# Side-chain requirements of a minibinder against a DUF1952 domain

The target is a DUF1952 domain-containing protein from Anaerolineae.

Target sequence: MMSKTHREILLTGLPRWLVEDYLASLGATLQHGEWVHPKGWRAQVEPAPDYQIGSLRVGQVRLRLHGSPQAVQAAWKALEPKLLRAGG

Starting minibinder sequence: HEEEELREVIKKYSKEDIYTFITYIIRYYFYLAEQLQRKRRSREVERIIEELREARRKVEPIPEEMSEEEAVEILLALVRIQEEIERIERQ

Modelled complex:
């Protein structure tokens, strides 16, 4: 039977506004600080502490996905090419 | 010293991982520079973008022969770019 799952992903090298643009492009809308998609998944986008290498600072964003396993997996498969590849 | 610290960092990772991470840094700085340019166009920001393009050309695709010295050189250039971005952001 359907269950709910939570997937948390730390994204390095992407600004928060870009991650939010990607969620919107999938059809999610922001409702009370949470991104809600018609297919039943939800997402939260929060800033995370910068990653630092020497004096280099790289912005990080924490993305949380919640919903049925199928909905979360579909969301991740749609987001992954945009989040993990330059220009994508 | 920045260079010495970067050399120690490079030793902790595979060469492929270091170049992959450099790609992430360059991508992030492109986004920052583009946002600055949207707020206020300047030749300074245009120069930063060109420097990022040069760095990207060196790591896309990741070189088969991966030199520590080349990686350190790229990382030092990125430190200078970060300093310029931060300076512009404070204006």
């Amino acid at each position: 039977m359907m269950s709910k799952t939570h997937r948390e992903i730390l994204l390095t090298g992407l600004p928060r506004w870009l991650v939010e643009d990607y969620l919107a492009s999938l059809g999610a809308t922001l409702q009370h600080g949470e991104w809600v998609h018609p297919k039943g998944w939800r997402a939260q986008v929060e800033p995370a502490p910068d990653y630092q290498i020497g004096s280099l600072r790289v912005g990080q964003v924490r993305l949380r996905l919640h919903g049925s396993p199928q909905a979360v997996q579909a969301a991740w498969k749609a987001l992954e090419p945009k989040l993990l590849r330059a220009g994508g | 010293h920045e260079e010495e610290e970067l050399r120690e960092v490079i030793k902790k990772y595979s060469k492929e991982d270091i170049y992959t991470f450099i790609t992430y840094i360059i991508r992030y700085y492109f986004y920052l520079a583009e946002q600055l340019q949207r707020k206020r166009r300047s030749r300074e920001v245009e120069r930063i973008i060109e420097e990022l393009r040069e760095a990207r050309r060196k790591v896309e695709p990741i070189p088969e022969e991966m030199s520590e010295e080349e990686a350190v050189e790229i990382l030092l250039a990125l430190v200078r770019i970060q300093e310029e971005i931060e300076r512009i952001e404070r204006q």

All structures and binding outcomes here are computed predictions; none comes from an experiment.

## The second helix and its flanking contacts

Step 1 combines E5Q, Y13V, R27V and Y29W, and is predicted to bind worse than the starting design, which remains the incumbent. In a binder loop, Val13 cannot make the hydrogen bond that Tyr13 offers to target Tyr51. On the second helix, Val27 rests on target Ala86, and Trp29 keeps the existing contact with target Leu56. The lost hydrogen bond is a plausible cost, although the mutations cannot be judged separately.

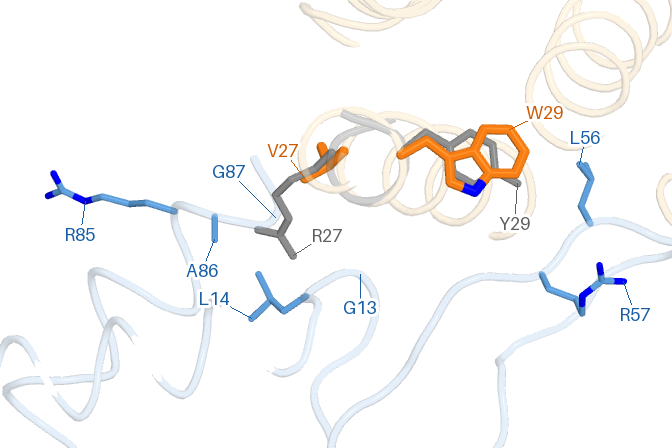
R27V and Y29W near target Leu56 and Ala86, with old side chains gray, new ones orange and target residues blue. Here and below, any dashes link polar atoms that lie close in one sampled model; the discussion ignores those that don't recur across predictions.

Step 2 takes E5Q alone, and the predicted effect is neutral, so it is not retained. Glu5, on the binder's first helix, only grazes target Gly54, and glutamine finds no lasting partner. This charge appears dispensable, which points to the other mutations as the source of the loss in step 1.

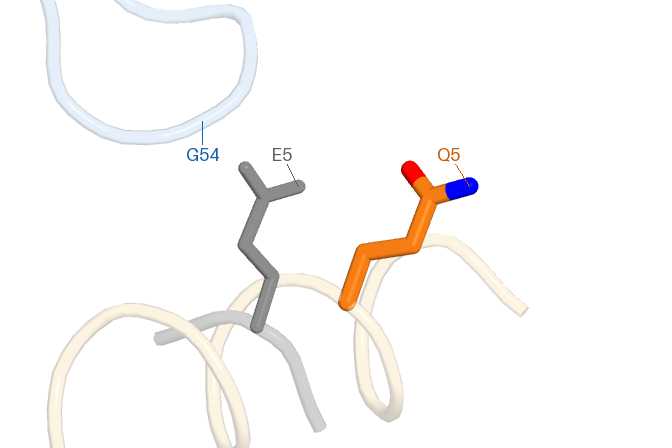
E5Q beside target Gly54.

Step 3, Y31R with Q82K, is inferior by the score and is discarded. Binder Arg31 keeps the tyrosine's contact with target Leu18 and bonds to the backbone of target Arg85, but leaves Pro15. On the binder's fourth helix, Gln82 hydrogen-bonds to the backbone of target Ser55 and Arg57, whereas lysine holds Ser55 without Arg57. Both mutations bring positive charge toward target arginines, which may offset the new bonds.

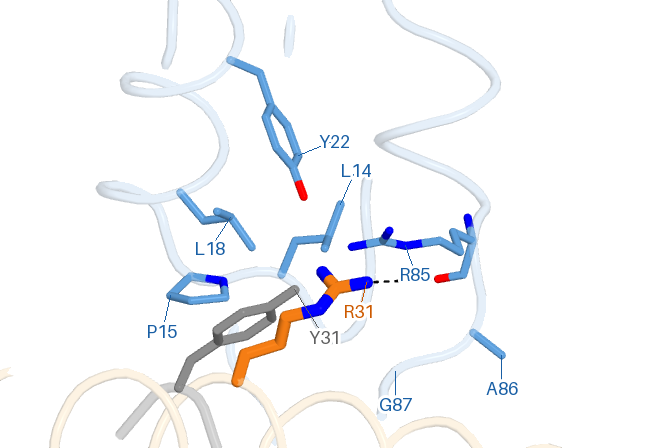
Y31R among target Pro15, Leu18 and Arg85.

Step 4 introduces Y24S, R27M, Y29E and Q82S, and is predicted to be severely damaging. The variant has no reliable placement on the target, so its contacts cannot be read. Chemically, glutamate is a poor substitute for binder Tyr29 against the nonpolar target Leu56, and serine is probably too short to reproduce the bonds of binder Gln82. None of the four is kept.

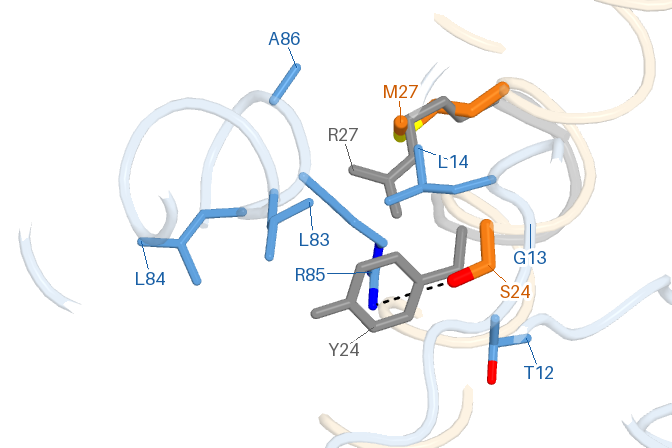
Y24S and R27M near target Thr12, Gly13 and Ala86.

## The surface around target Gly13 and Pro15

Step 5 makes the single mutation Y28I, which is predicted to bind far worse and is rejected. Binder Tyr28, in the middle of the second helix, lies across target Gly13, Leu14, Pro15, Val58 and Gly59. With isoleucine, the binding mode becomes uncertain. Glycines leave backbone exposed for a flat ring to lie on, and a shorter, branched side chain probably cannot cover that surface.

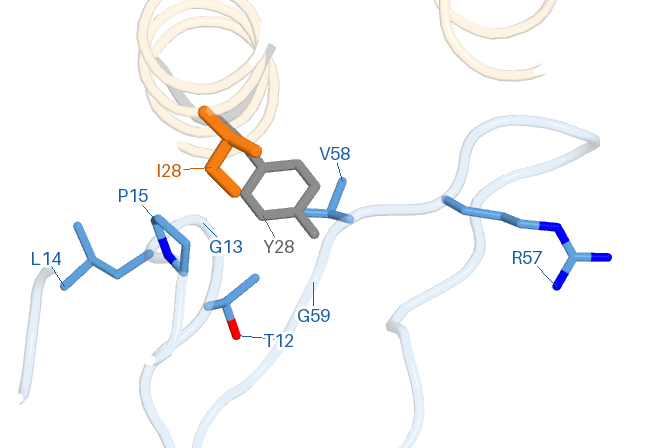
Y28I laid onto the earlier design's pose, near target Gly13, Pro15, Val58 and Gly59.

For step 6, comprising Y24E, I25V, Y28F and Q82D, the predicted effect is negative, and the incumbent stays. Again no dependable pose emerges. Phenylalanine preserves the ring at binder position 28, but valine shortens a side chain that meets target Val58. Aspartate at binder position 82 also lacks the amide that can donate hydrogen bonds to the target backbone. The responsible mutation cannot be identified.

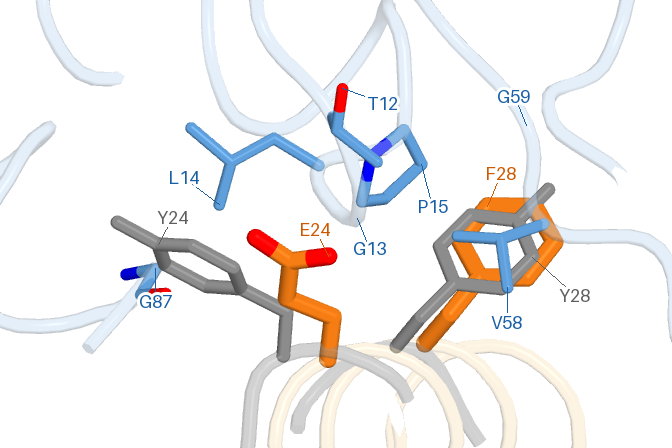
Y24E and Y28F near target Thr12, Gly13 and Pro15.

Step 7, Y31A, is predicted to be advantageous and becomes the incumbent. Binder Ala31 still touches target Pro15 but gives up the tyrosine's contact with Leu18, while binder Tyr24 settles against target Thr12. A methyl group may let the helix sit more comfortably against the target loop, and alanine also favors helix formation.

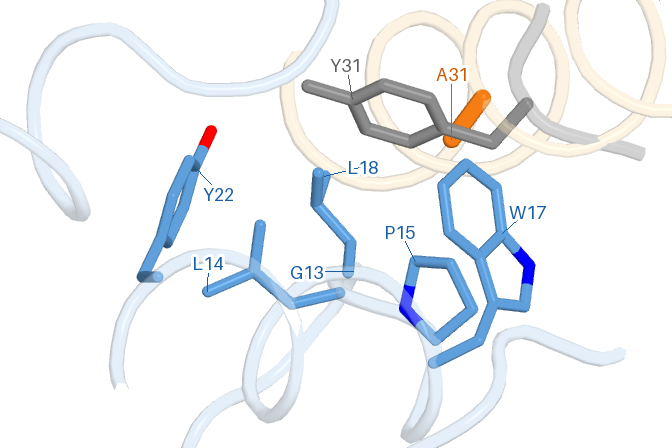
Y31A facing target Pro15, Trp17 and Leu18.

Step 8 applies Y28F alone, and the variant is level with the incumbent by the score, so it is not adopted. Binder Phe28 covers the same target surface as tyrosine, and its backbone forms a hydrogen bond with that of target Gly13. Read alongside step 5, this suggests that the ring matters and the hydroxyl does not.

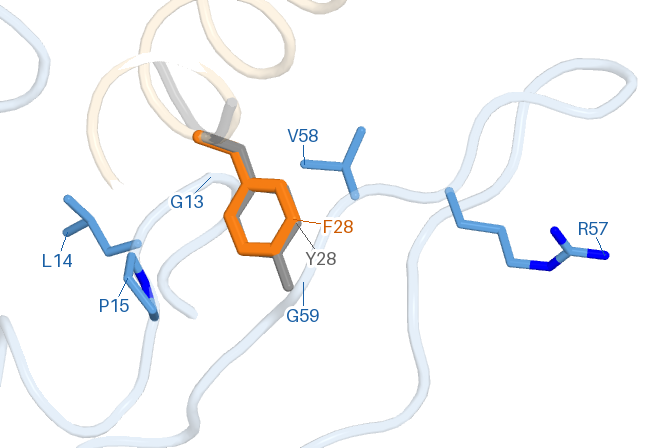
Y28F against target Gly13, Leu14, Pro15, Val58 and Gly59.

In step 9, Y24I is predicted to be tolerated, without a gain that would displace the incumbent. Isoleucine takes over the contact of binder Tyr24 with target Thr12. Nearby, binder Tyr28 gains a bond to the backbone of target Gly59, while binder Arg27 loses one to Thr12. Unlike position 28, this position evidently accepts a branched aliphatic side chain.

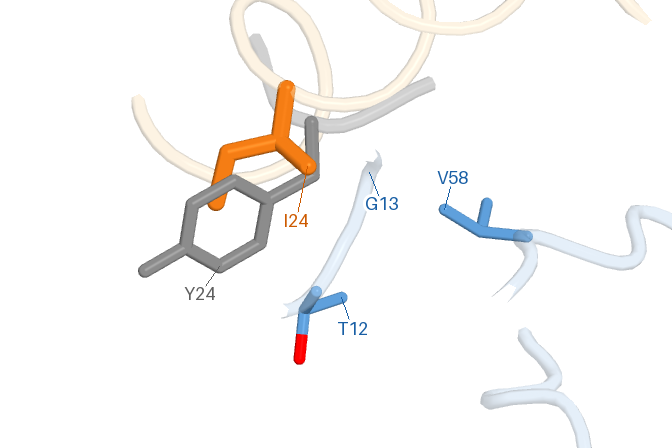
Y24I beside target Thr12, Gly13 and Val58.

Step 10 pairs R27Y with A31S, and is far inferior by the score; both are dropped. In the incumbent, binder Arg27 bonds to the backbone of target Thr12 and lies along Leu14 and Ala86. Tyrosine merely brushes Ala86, whereas binder Ser31 maintains the contact with target Pro15. The contacts implicate the rigid ring at position 27, although serine's polarity and weaker helix preference may contribute.

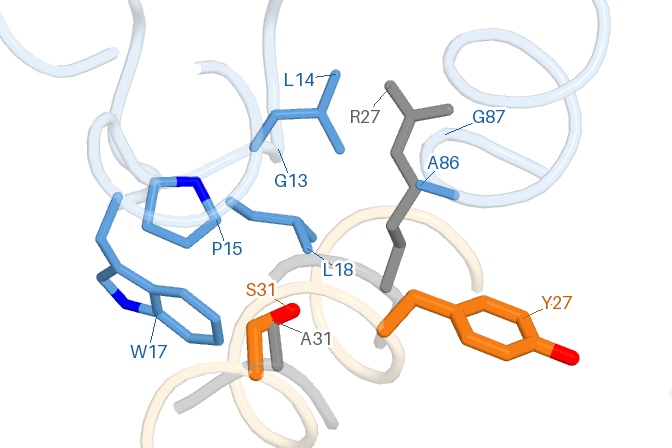
R27Y and A31S near target Leu14, Pro15 and Ala86.

## The target helix at Trp17

Step 11, L32E with Q35R, is predicted to bind better, and the pair is carried forward. Binder Leu32 has no stable target partner, but glutamate hydrogen-bonds to target Trp17, whose indole NH is a natural donor. Binder Arg35 gives up the glutamine's hydrogen bond to that tryptophan while still lying against it, an arrangement that suits a flat, cationic group. Binder Arg38 also gains a salt bridge to target Asp21. The benefit may come from either mutation or both.

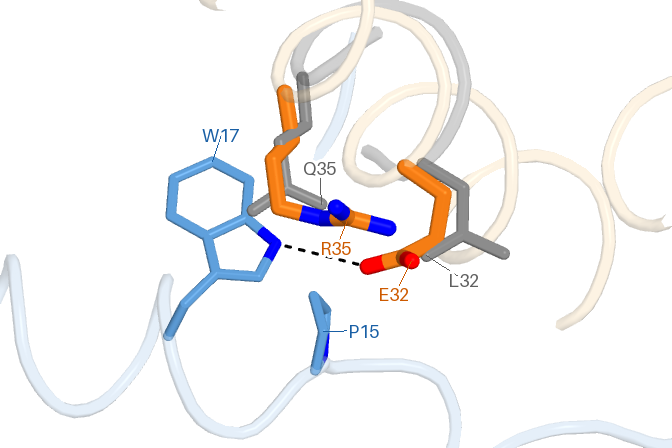
L32E and Q35R near target Pro15 and Trp17.

## The central contacts and the target strand at Leu56

Step 12 brings together I25A, R27Q, Y28F and E65G. The predicted effect is strongly positive, and all four enter the incumbent. Binder Ala25 largely withdraws from target Leu56 and Val58, while binder Phe21 gains target Gln52 and binder Leu78 reaches Leu56. Binder Gln27 bonds to the backbone of target Gly13 and Gly87, where arginine bonds to Thr12 and Gly13, and so links the loop to the target's C-terminal end. Binder Phe28 behaves as in step 8, and Gly65 lies in a binder loop without target contacts. Less bulk at position 25 may allow a closer fit, but this step does not isolate that effect.

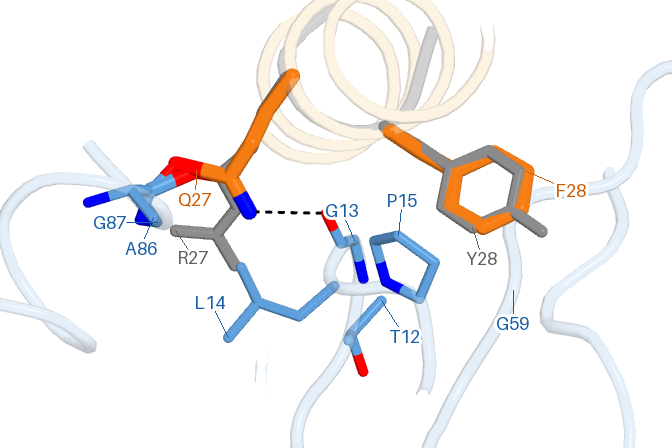
R27Q and Y28F among target Gly13, Pro15, Gly59 and Gly87.

Step 13, consisting of Y24L, Q27H, V79S and Q82D, is predicted to bind much worse and is set aside. Binder Leu24 retains target Thr12 but loses Gly13, and His27 replaces the glutamine's bridge with a bond to the backbone of target Ala86. On the fourth helix, Ser79 scarcely reaches target Leu56, and Asp82 loses its hold on Ser55, Leu56 and Arg57. Weakening both regions at once probably explains the size of the loss.

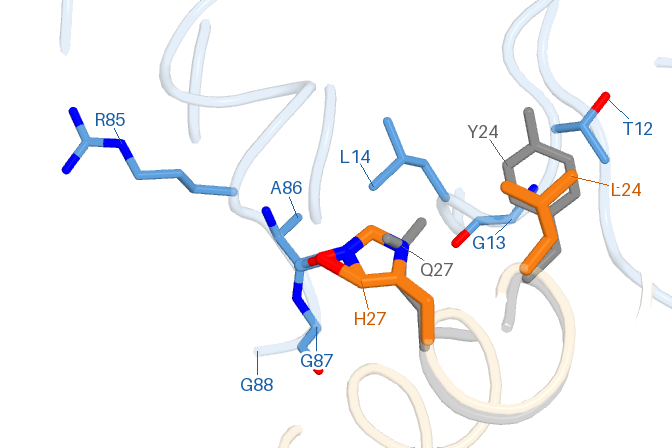
Y24L and Q27H near target Thr12, Gly13, Ala86 and Gly87.

Step 14 combines Y13L, D17E, E34Q and I49L, with no appreciable predicted effect, and the incumbent is unchanged. Binder Leu13 meets target Ile53 as the tyrosine does, consistent with a nonpolar role. Binder Glu17 just skims target Tyr51, Gln34 loses the glutamate's contact with target Trp17, and position 49, on the third helix, remains out of contact. These differences are either minor or cancel out.

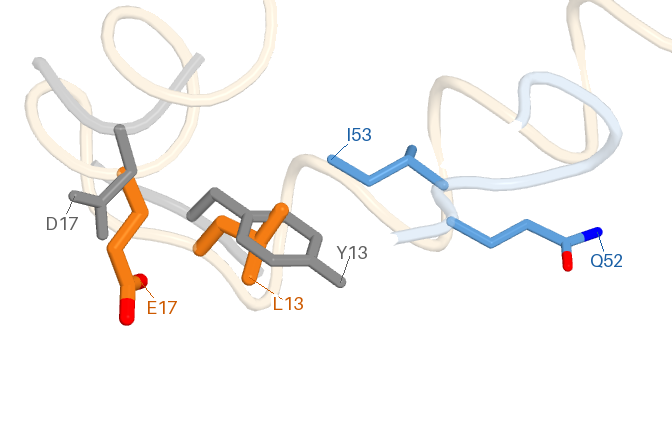
Y13L and D17E near target Gln52 and Ile53.

Step 15, V79A, is predicted to be tolerated but is not taken up. Alanine on the binder's fourth helix still contacts target Leu56, so a methyl group appears sufficient. Small size at this position is therefore unlikely, by itself, to explain step 13.

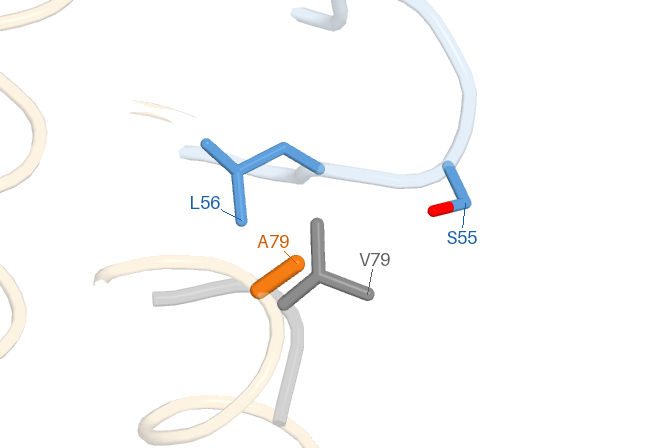
V79A beside target Ser55 and Leu56.

Step 16 pairs Q27R with Y29F and is indistinguishable from the incumbent by the score, so neither is kept. Binder Arg27 bonds to the backbone of target Thr12 in place of Gly13 and Gly87. Binder Phe29 trades the tyrosine's bond to the backbone of target Arg57 for packing against Leu56. Since restoring arginine costs nothing evident in this pairing, R27Q alone is unlikely to account for step 12.

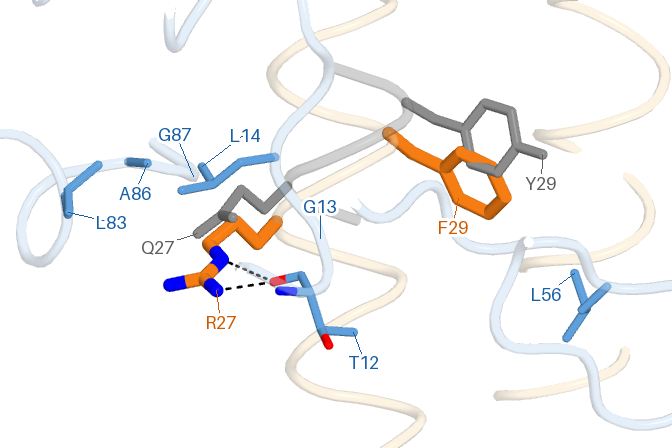
Q27R and Y29F near target Thr12, Leu56 and Gly87.

Step 17 introduces T23L, A25M, R38L and L78W, and the predicted effect is strongly negative, leaving the incumbent in place. Binder Met25 restores packing on target Leu56 and Val58, yet binder Phe21 loses target Gln52 and the bulky Trp78 makes only glancing contact with Leu56. Binder Leu38 forfeits both target Trp17 and the salt bridge to Asp21, while position 23 stays clear of the target. Crowding near Leu56 and the lost charge pair are both plausible causes.

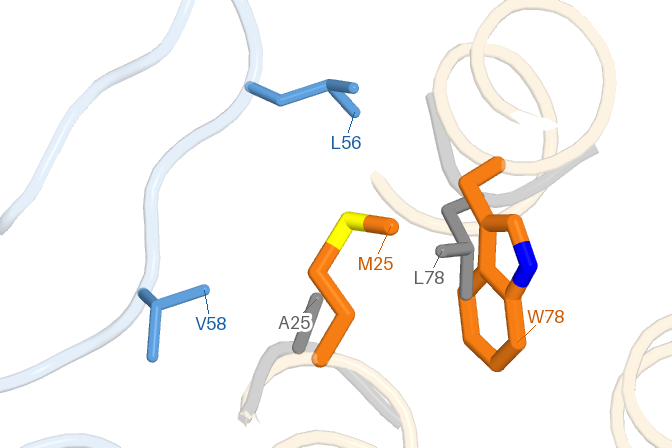
A25M and L78W around target Leu56 and Val58.

## The resulting interface

The best design is that of step 12, which carries I25A, R27Q, Y28F, Y31A, L32E, Q35R and E65G. It is predicted to bind far better than the starting design, with a confidently modelled interface.

Its sequence is: HEEEELREVIKKYSKEDIYTFITYAIQFYFAEAERLQRKRRSREVERIIEELREARRKVEPIPEGMSEEEAVEILLALVRIQEEIERIERQ

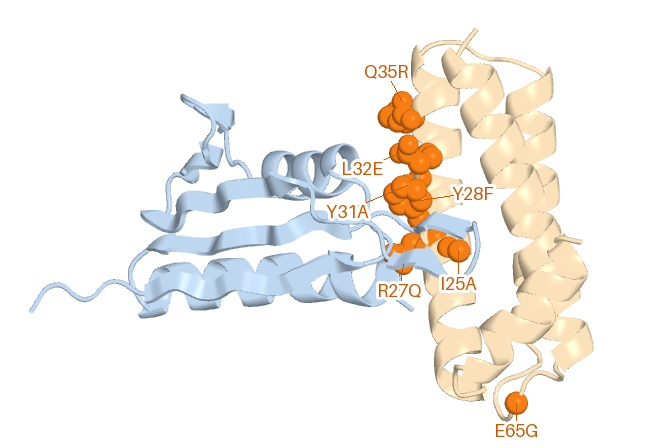
The final complex, with the target pale blue, the binder pale orange and side chains that differ from the start as orange spheres.

At the center of the interface, the predictions favor tyrosine or phenylalanine at binder position 28, lying across the target's Gly13 to Pro15 loop, Val58 and Gly59. Nearby, they favor alanine at position 31 and a flexible hydrogen-bond donor, glutamine or arginine, at position 27. Position 24 accepts tyrosine or isoleucine, and alanine at position 25 belongs to the most successful combination. Binder Phe21, never varied, covers the target strands around Tyr51, Ile53 and Val58.

On one flank, the favored arrangement surrounds target Trp17 with binder Glu32, Arg35 and Arg38, the last paired with target Asp21. On the other, target Leu56 is met by binder Leu78 and a small nonpolar residue at position 79, while binder Gln82 bonds to the adjacent target backbone.

The clearest thing to avoid is loss of the ring at binder position 28. The predictions also disfavor designs that replace Gln82, put a ring at position 27, or add bulk near target Leu56 while removing binder Arg38, although these cautions rest on combined mutations.